# Fitting a nanobody to an acidic face of CopZ

The site on the bacterial copper chaperone CopZ posed an awkward chemical problem: it was crowded with glutamates and aspartates. Carboxylates are comfortable in water, so a binder that covers them has to replace the hydrogen bonds they give up, while also fitting the glycines and exposed backbone between them.

Target sequence: MTQEIIQVEGMSCEHCKNAVESALAKLNGVSSAEVNLAKNNVRVEYNDSKANIERMKEAIEDQGYDVK

Starting nanobody sequence: QVQLVESGGGVVQPGRSLRLSCAASGSLANLHGMGWYRQAPGKQRELVASIRIRSGRTNYADSVKGRFTISRDNSKNTMYLQMNSLKPEDTAVYYCYAVKKTYDADYGPALYYYWGQGTQVTVSS

Here is the predicted structure of the unmutated complex.
Amino acid sequence: MTQEIIQVEGMSCEHCKNAVESALAKLNGVSSAEVNLAKNNVRVEYNDSKANIERMKEAIEDQGYDVK
Amino acid sequence: QVQLVESGGGVVQPGRSLRLSCAASGSLANLHGMGWYRQAPGKQRELVASIRIRSGRTNYADSVKGRFTISRDNSKNTMYLQMNSLKPEDTAVYYCYAVKKTYDADYGPALYYYWGQGTQVTVSS
Repeated sequence: MTQEIIQVEGMSCEHCKNAVESALAKLNGVSSAEVNLAKNNVRVEYNDSKANIERMKEAIEDQGYDVK
Repeated sequence: QVQLVESGGGVVQPGRSLRLSCAASGSLANLHGMGWYRQAPGKQRELVASIRIRSGRTNYADSVKGRFTISRDNSKNTMYLQMNSLKPEDTAVYYCYAVKKTYDADYGPALYYYWGQGTQVTVSS
């Protein structure tokens, strides 16, 4: 399992947190996603044989958020 | 109110190239992304390629990876799709799209989609 922290702009609310966490949890190979609203990031754990960081960034952007 | 005008479609032989253009005008503030869908006769619309405005991140359908390239000229508000090594299965109407967003402090971003009228690409011998 690989762990990464992705910096995400525009997450200001619990709805934002839920949207991002749900979008990442749907991806094959992602085992957990935990948004930190105070730090504007999400911590992800994933199987790097099945998922990659670029697919996760795309999923976040598909929800309308900007990824750093 | 975003206006999108596609150009560059045509009839070509397999193995040849085409370059599609999508000129955007109107109210272009808060663009989030742009891209191309295509629809072949009797099939559902499928995403071909997309680009995010702020990050520049691109994505491609597996069927076009390595053959098609999406790019954008920020100074002209124009997006391009370079289509190399065209195959008969690439025959479709190609639609440009753009995504604008608005932001609500309680609900986050809301996305709004705008579409061009499409340009025909036909690949046949």

Every structure and outcome here was predicted by a model, and none was checked experimentally. Numbering is sequential along each chain and follows no antibody scheme. Each variant was made from, and compared with, the best design so far, which I call the template.

At the start, the nanobody's CDR2 faced the target's Glu9, Glu54, Glu58, Glu61, Asp62 and Asp66, while CDR1 and CDR3 converged on the target's Gly64.

## 1. Binder positions 54, 55 and 59

This variant changed arginine 54 to lysine, serine 55 to proline and asparagine 59 to glycine, all in CDR2. In simulations it was predicted to bind far less favorably than the template.

No reliable pose emerged. Arg54 had formed salt bridges with the target's Glu9 and Asp66, while Ser55 and Asn59 had hydrogen-bonded to its Glu61 and Glu58. Proline and glycine lack side-chain donors and alter loop flexibility, either of which may have mattered.

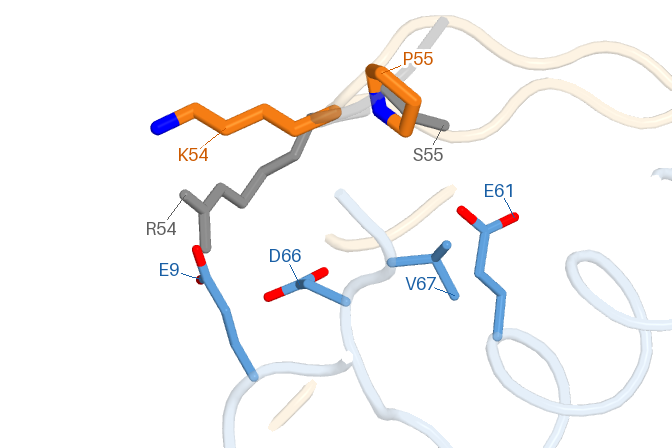
Arginine 54 to lysine and serine 55 to proline, overlaid on the earlier pose, with old side chains gray, new ones orange and the target's Glu9, Glu61, Asp66 and Val67 blue. Each close-up shows one of several predicted models, with close polar atoms joined by dashes; the discussion ignores those that don't recur across predictions.

## 2. Binder positions 101, 105 and 106

Swapping lysine 101 to arginine, alanine 105 to aspartate and aspartate 106 to proline in CDR3 seemed to leave predicted affinity about the same, so the template stayed.

Arg101 kept lysine's bonds to the target's Gly64 backbone and Asp66, and added packing on Gly64. Positions 105 and 106 only grazed the target before and after. However, the binder's Tyr103 lost its hold on the target's Gly10 and Ser12, so gains and losses may have canceled.

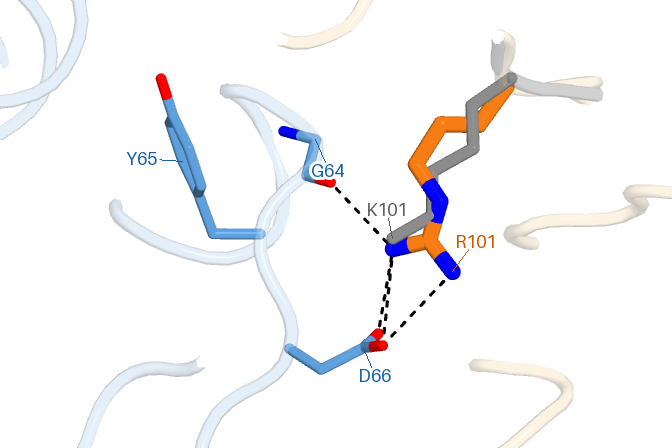
Lysine 101 to arginine beside the target's Gly64, Tyr65 and Asp66.

## 3. Binder positions 54 and 103

Changing arginine 54 to tyrosine in CDR2 and tyrosine 103 to tryptophan in CDR3 helped predicted binding, and this variant became the template.

Tyr54 gave up arginine's salt bridges but lay across the target's Asp66, Val67 and Lys68. Trp103 traded hydrogen bonds to the target's Gly10 and Ser12 for packing on Gly10 and Tyr65. The binder's Arg57 also gained a hydrogen bond to the target's Lys68 backbone. Broad ring contacts may have outweighed exposed polar bonds, though neither swap could be credited separately.

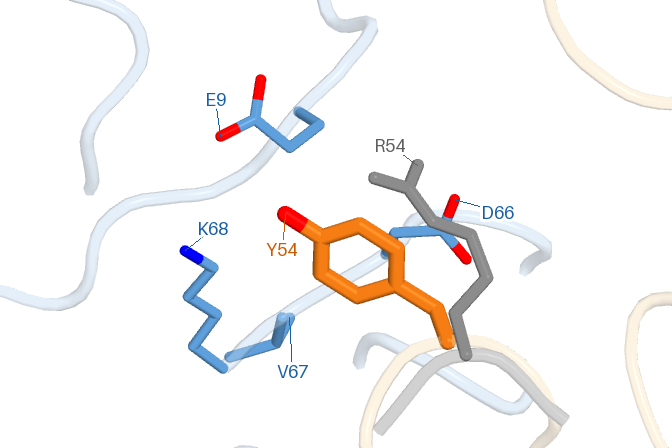
Arginine 54 to tyrosine beside the target's Glu9, Asp66, Val67 and Lys68.

## 4. Binder positions 52, 101 and 107

With arginine 52 to histidine in CDR2, plus lysine 101 to arginine and tyrosine 107 to isoleucine in CDR3, the modelled complex was far less favorable than the template's.

The model could not place this variant confidently. Arg52 had paired with the target's Glu61 and Asp62, Lys101 with its Asp66, and Tyr107 had rested on its His15. Short, mostly neutral histidine was a plausible weak point among those acids.

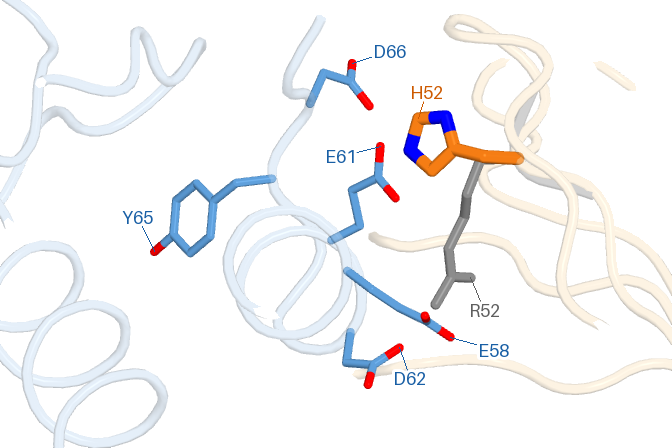
Arginine 52 to histidine, overlaid on the earlier pose near the target's Glu58, Glu61 and Asp62.

## 5. Binder positions 54 and 103

Swapping tyrosine 54 to asparagine and tryptophan 103 to asparagine appeared to diminish predicted affinity, and both swaps were dropped.

Asn54 kept contact with the target's Asp66 but missed Val67 and Lys68, and Asn103 made no lasting contact. The binder's Arg57 and Asn59 lost hydrogen bonds, although its Arg52 gained a salt bridge to the target's Glu58. Small amides probably could not cover what the rings had covered.

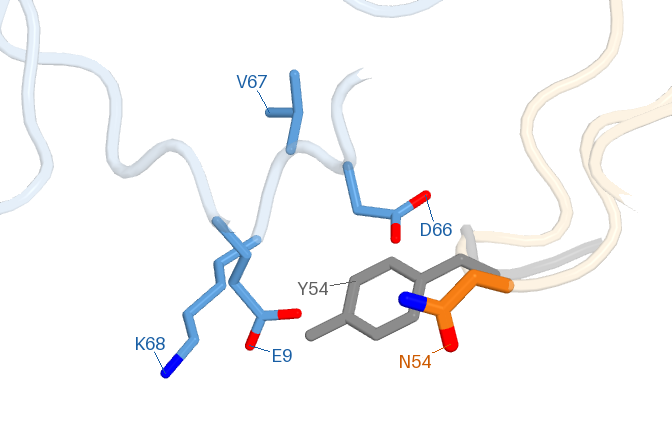
Tyrosine 54 to asparagine beside the target's Glu9, Asp66, Val67 and Lys68.

## 6. Binder position 101

The lysine 101 to arginine change, made alone, helped computed binding and was carried forward.

As in variant 2, arginine kept the salt bridge to the target's Asp66 and the hydrogen bond to its Gly64 backbone, while adding packing on Gly64. A flat guanidinium group can lie against a glycine and still donate hydrogen bonds, which likely explained the gain. It came despite the binder's Arg52 losing its salt bridge to the target's Glu61.

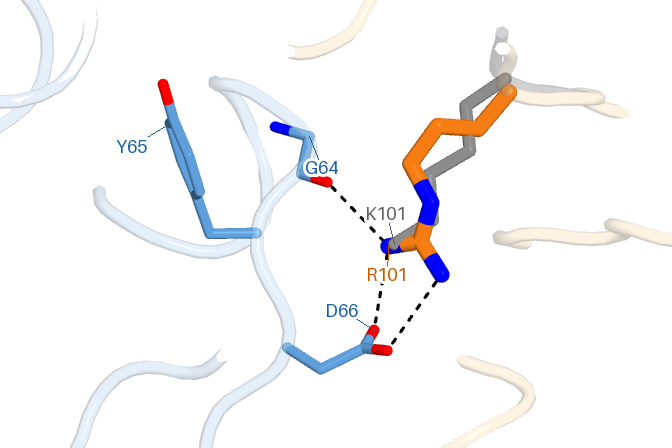
Lysine 101 to arginine next to the target's Gly64, Tyr65 and Asp66.

## 7. Binder positions 52, 55 and 59

This CDR2 variant carried arginine 52 to tyrosine, serine 55 to arginine and asparagine 59 to methionine. It was predicted to bind much less favorably than the template.

Tyr52 reduced the salt bridge with the target's Asp62 to a hydrogen bond. Arg55 lost serine's bond to the target's Glu61 and merely brushed Val67 and Lys68. Met59 packed on the target's Glu58, which asparagine had only skimmed in this template, but the binder's Arg57 lost its backbone bond. Positive charge apparently did little without a well-placed partner.

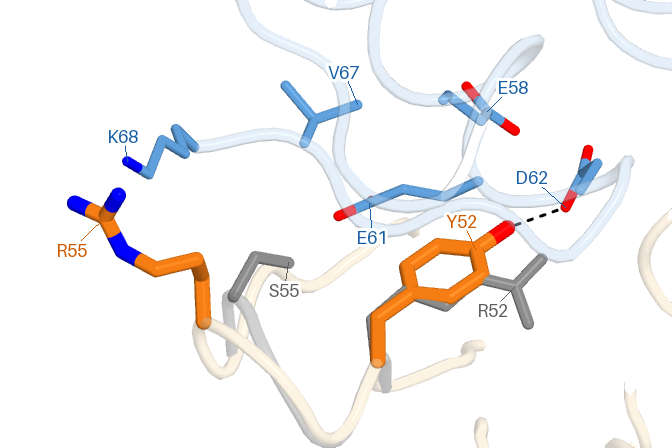
Arginine 52 to tyrosine and serine 55 to arginine near the target's Glu61, Asp62, Val67 and Lys68.

## 8. Binder positions 57, 59 and 107

Swapping arginine 57 to aspartate, asparagine 59 to tyrosine and tyrosine 107 to isoleucine seemed to cut modelled affinity sharply, and all were discarded.

There was no dependable pose. The binder's Arg57, in CDR2, had bridged the target's Glu54 and Glu61, despite sitting near the target's Lys57. Aspartate there would probably repel both acids, though the other swaps, near the target's Glu58 and His15, could have contributed.

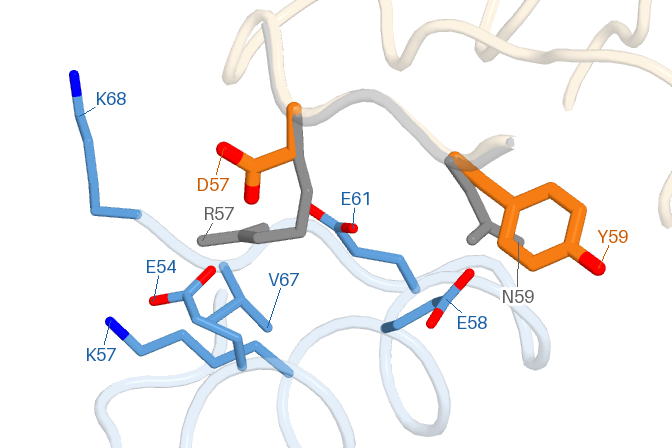
Arginine 57 to aspartate and asparagine 59 to tyrosine, overlaid on the earlier pose near the target's Glu54, Lys57, Glu58 and Glu61.

## 9. Binder positions 55, 57 and 107

Changing serine 55 to arginine, arginine 57 to glycine and tyrosine 107 to aspartate hurt predicted binding badly, leaving the template in place.

Again the pose was uncertain. The swaps removed side chains that had held the target's Glu61, Glu54 and His15. Moving the arginine two places along CDR2 did not rescue this combination, hinting that its location mattered.

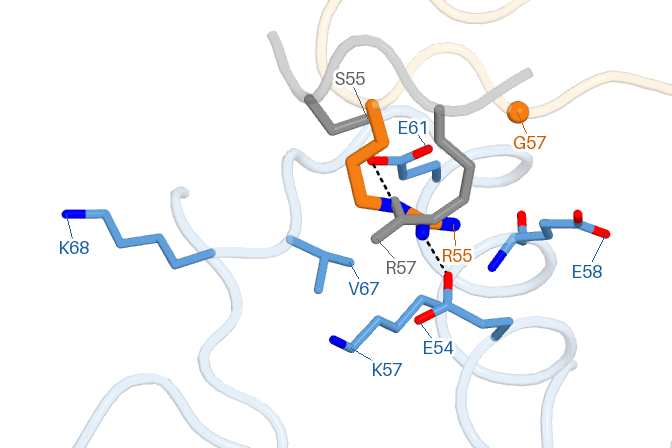
Arginine 57 to glycine and serine 55 to arginine near the target's Glu54, Lys57, Glu58 and Glu61.

## 10. Binder position 109

The proline 109 to serine variant, altered only in CDR3, was computed to bind far less favorably than the template.

Proline had packed on the target's Gly64 and Tyr65. Serine kept Tyr65 and added hydrogen bonds to it and to the target's Gln63 backbone, but lost Gly64. The binder's Tyr107 and Leu111 also came off the target's His15 and Gly64. New polar bonds, here and elsewhere, apparently could not repay that lost packing.

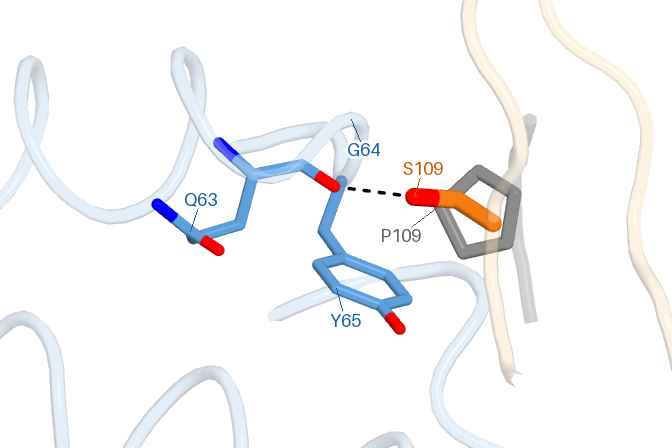
Proline 109 to serine beside the target's Gln63, Gly64 and Tyr65.

## 11. Binder position 54

Swapping tyrosine 54 to histidine seemed to lower computed affinity, so tyrosine stayed.

The smaller ring touched the target's Asp66 but no longer Val67 or Lys68. The binder's Ser55 and Arg57 lost hydrogen bonds, although its Arg52 regained the salt bridge to the target's Glu61. Tyrosine's reach may therefore have helped seat the whole loop.

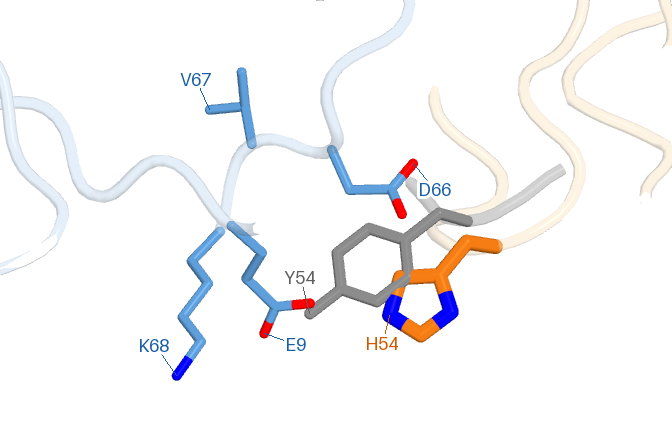
Tyrosine 54 to histidine beside the target's Glu9, Asp66, Val67 and Lys68.

## 12. Binder position 54

The tyrosine 54 to serine change hurt modelled binding severely and was not kept.

This single swap left the model without a trustworthy pose. Serine offered a hydroxyl but no ring, suggesting that tyrosine's value lay largely in covering the target's Asp66, Val67 and Lys68.

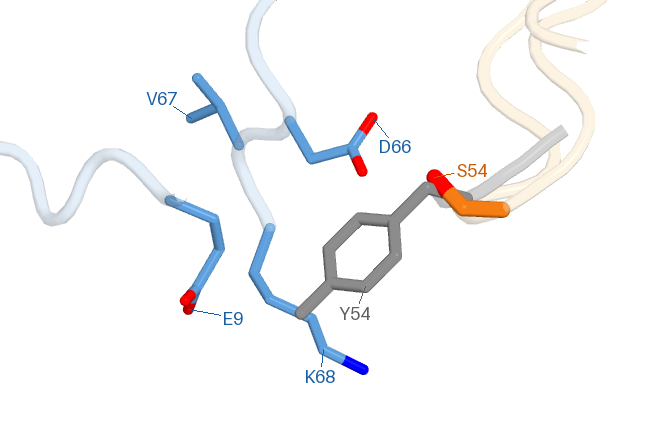
Tyrosine 54 to serine, overlaid on the earlier pose near the target's Glu9, Asp66, Val67 and Lys68.

## 13. Binder positions 52, 58 and 105

With arginine 52 to lysine and threonine 58 to isoleucine in CDR2, plus alanine 105 to proline in CDR3, the variant was predicted to bind more favorably. It became the template.

Lys52 kept the salt bridge to the target's Asp62 and extended its packing from Glu61 to Asp62 as well. The binder's Tyr54 gained packing and a hydrogen bond with the target's Glu9. Like their predecessors, Ile58 made no stable contact and Pro105 only brushed the target's Ser12 and Cys13. They may have shaped the loops, but no swap's share could be separated.

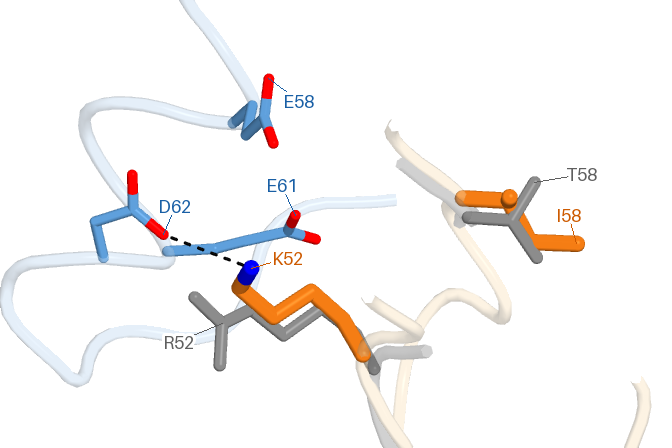
Arginine 52 to lysine and threonine 58 to isoleucine near the target's Glu58, Glu61 and Asp62.

## 14. Binder positions 32 and 109

Swapping histidine 32 to phenylalanine in CDR1 and proline 109 to histidine in CDR3 appeared to weaken predicted affinity greatly, and the template stood.

No convincing pose formed. Both original residues had packed on the target's Gly64, and His32 had hydrogen-bonded to its Glu61 backbone. Two larger side chains may have been too much for this close-fitting spot.

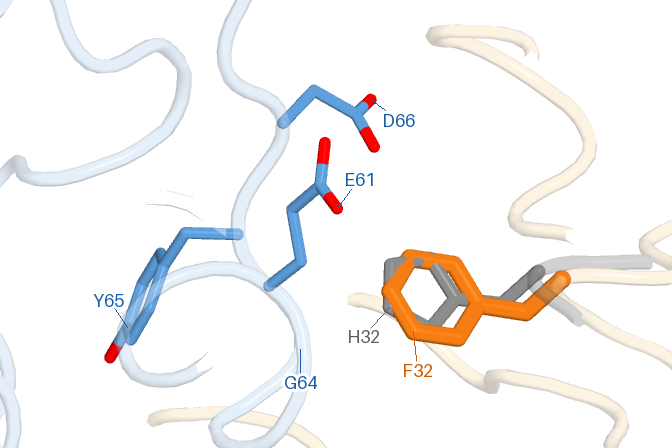
Histidine 32 to phenylalanine beside the target's Glu61, Gly64, Tyr65 and Asp66.

## 15. Binder positions 32, 54 and 59

Changing histidine 32 to phenylalanine, tyrosine 54 to phenylalanine and asparagine 59 to lysine hurt computed binding, so none was retained.

The new residues all packed on the target, but gave up hydrogen bonds to its Glu61 backbone, Glu9 and Glu58, respectively. Lys59 added a salt bridge to the target's Asp62, while the binder's Lys52 and Arg101 lost some packing. The rings seemed to fit, with the missing polar groups a likely cost.

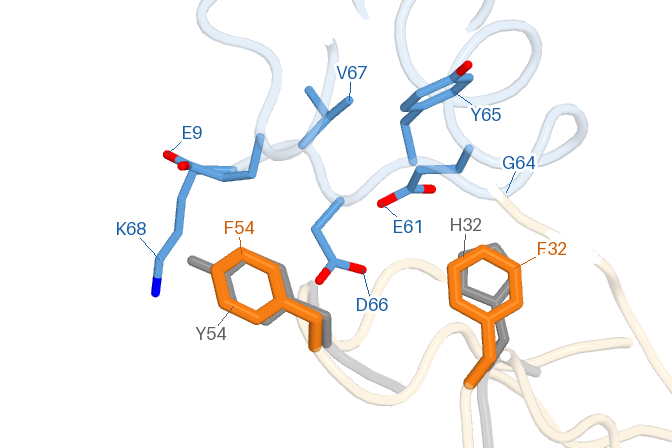
Tyrosine 54 to phenylalanine and histidine 32 to phenylalanine near the target's Glu9, Glu61, Gly64 and Asp66.

## 16. Binder positions 103 and 109

In simulations, the variant with tryptophan 103 to leucine and proline 109 to arginine was predicted to bind less favorably than the template.

Leu103 failed to hold the target's Gly10 and Tyr65, and the binder's Tyr54, Arg101 and Tyr107 each lost packing. Arg109 did preserve proline's contacts with the target's Gly64 and Tyr65, which may explain why the drop was milder than with serine there.

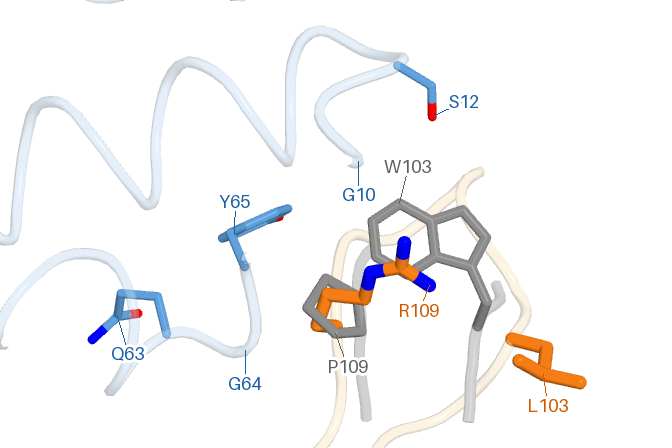
Proline 109 to arginine and tryptophan 103 to leucine near the target's Gly10, Gly64 and Tyr65.

## 17. Binder positions 54, 101 and 107

Swapping tyrosine 54 to glutamate, arginine 101 to glutamine and tyrosine 107 to tryptophan seemed to reduce modelled affinity steeply, and all were dropped.

The complex could not be placed reliably. The swaps would have set an acid beside the target's Glu9 and Asp66 while removing Asp66's positive partner, a likely electrostatic penalty. How tryptophan suited the target's His15 remained unknown.

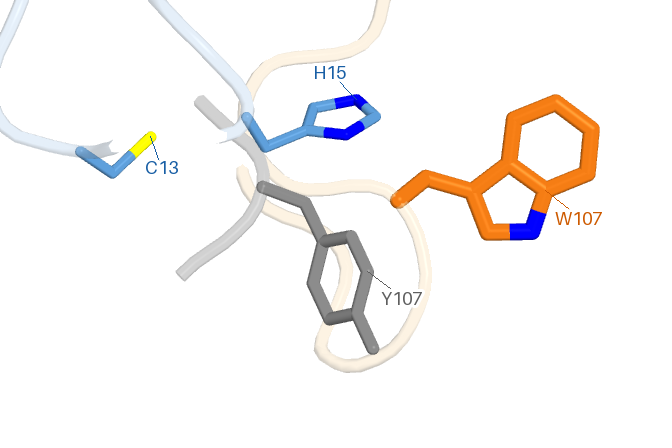
Tyrosine 107 to tryptophan, overlaid on the earlier pose near the target's Cys13 and His15.

## 18. Binder position 32

The histidine 32 to asparagine change hurt predicted binding greatly, so histidine stayed.

Asparagine still packed on the target's Gly64, but its hydrogen bond went to the backbone of Gly64 instead of Glu61. The binder's Tyr54 also lost packing on the target's Glu9. These modest shifts did not fully explain the drop, though a ring reaching the target's Glu61, as histidine and phenylalanine both had, may have mattered.

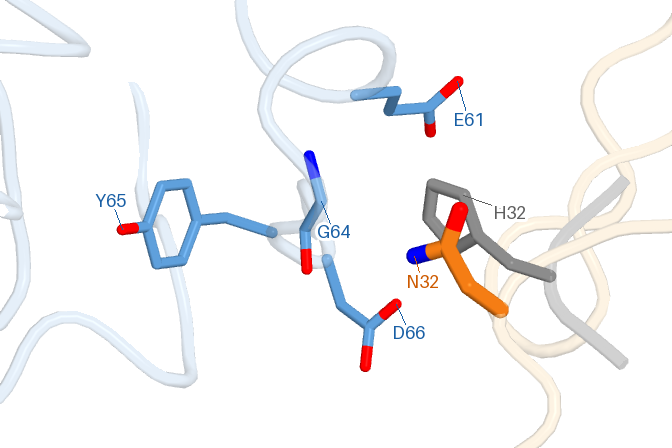
Histidine 32 to asparagine beside the target's Glu61, Gly64, Tyr65 and Asp66.

## 19. Binder positions 32, 54 and 59

With histidine 32 to leucine, tyrosine 54 to aspartate and asparagine 59 to lysine, computed binding was far less favorable than the template's.

No credible pose remained. Leucine could not supply histidine's hydrogen bond, and aspartate would have faced the target's Glu9 and Asp66. Variant 15 had kept a pose with the same Lys59, pointing suspicion at the other two swaps.

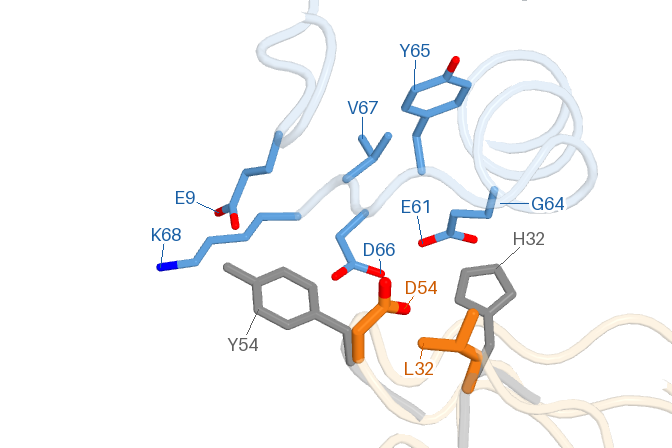
Tyrosine 54 to aspartate and histidine 32 to leucine, overlaid on the earlier pose near the target's Glu9, Glu61, Gly64 and Asp66.

## What the predictions favored

Variant 13 was the best overall, with a confidently modelled interface and far better predicted binding than the start. It had accumulated Lys52, Tyr54, Ile58, Arg101, Trp103 and Pro105.

Final nanobody sequence: QVQLVESGGGVVQPGRSLRLSCAASGSLANLHGMGWYRQAPGKQRELVASIKIYSGRINYADSVKGRFTISRDNSKNTMYLQMNSLKPEDTAVYYCYAVKRTWDPDYGPALYYYWGQGTQVTVSS

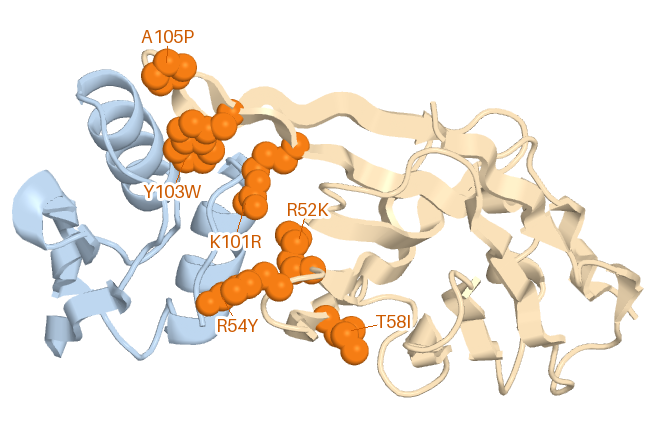
The final complex, with CopZ pale blue, the nanobody pale orange and side chains that differ from the start as orange spheres.

The predictions favored positive charges placed against particular target acids: the binder's Lys52 at Asp62, Arg57 between Glu54 and Glu61, and Arg101 at Asp66. The binder's Ser55 and Asn59 added small hydrogen-bond donors for the target's Glu61 and Glu58. Of these positions, only 101 was tested alone.

They also favored close packing. Binder position 54 did best with tyrosine, which covered the target's Asp66 through Lys68 and hydrogen-bonded to its Glu9. The binder's His32, Pro109 and Leu111 enclosed the target's Gly64, with His32 also bonding to the Glu61 backbone. On evidence from combined swaps only, large aromatics suited binder position 103, against the target's Gly10 and Tyr65, and position 107, against its His15.

The changes to avoid, by these predictions, were smaller side chains at binder positions 32, 54 and 103, trading the packing at 109 for hydrogen bonds, and probably acids at 54 or 57. Even on this acidic surface, the model favored charge only alongside a snug fit.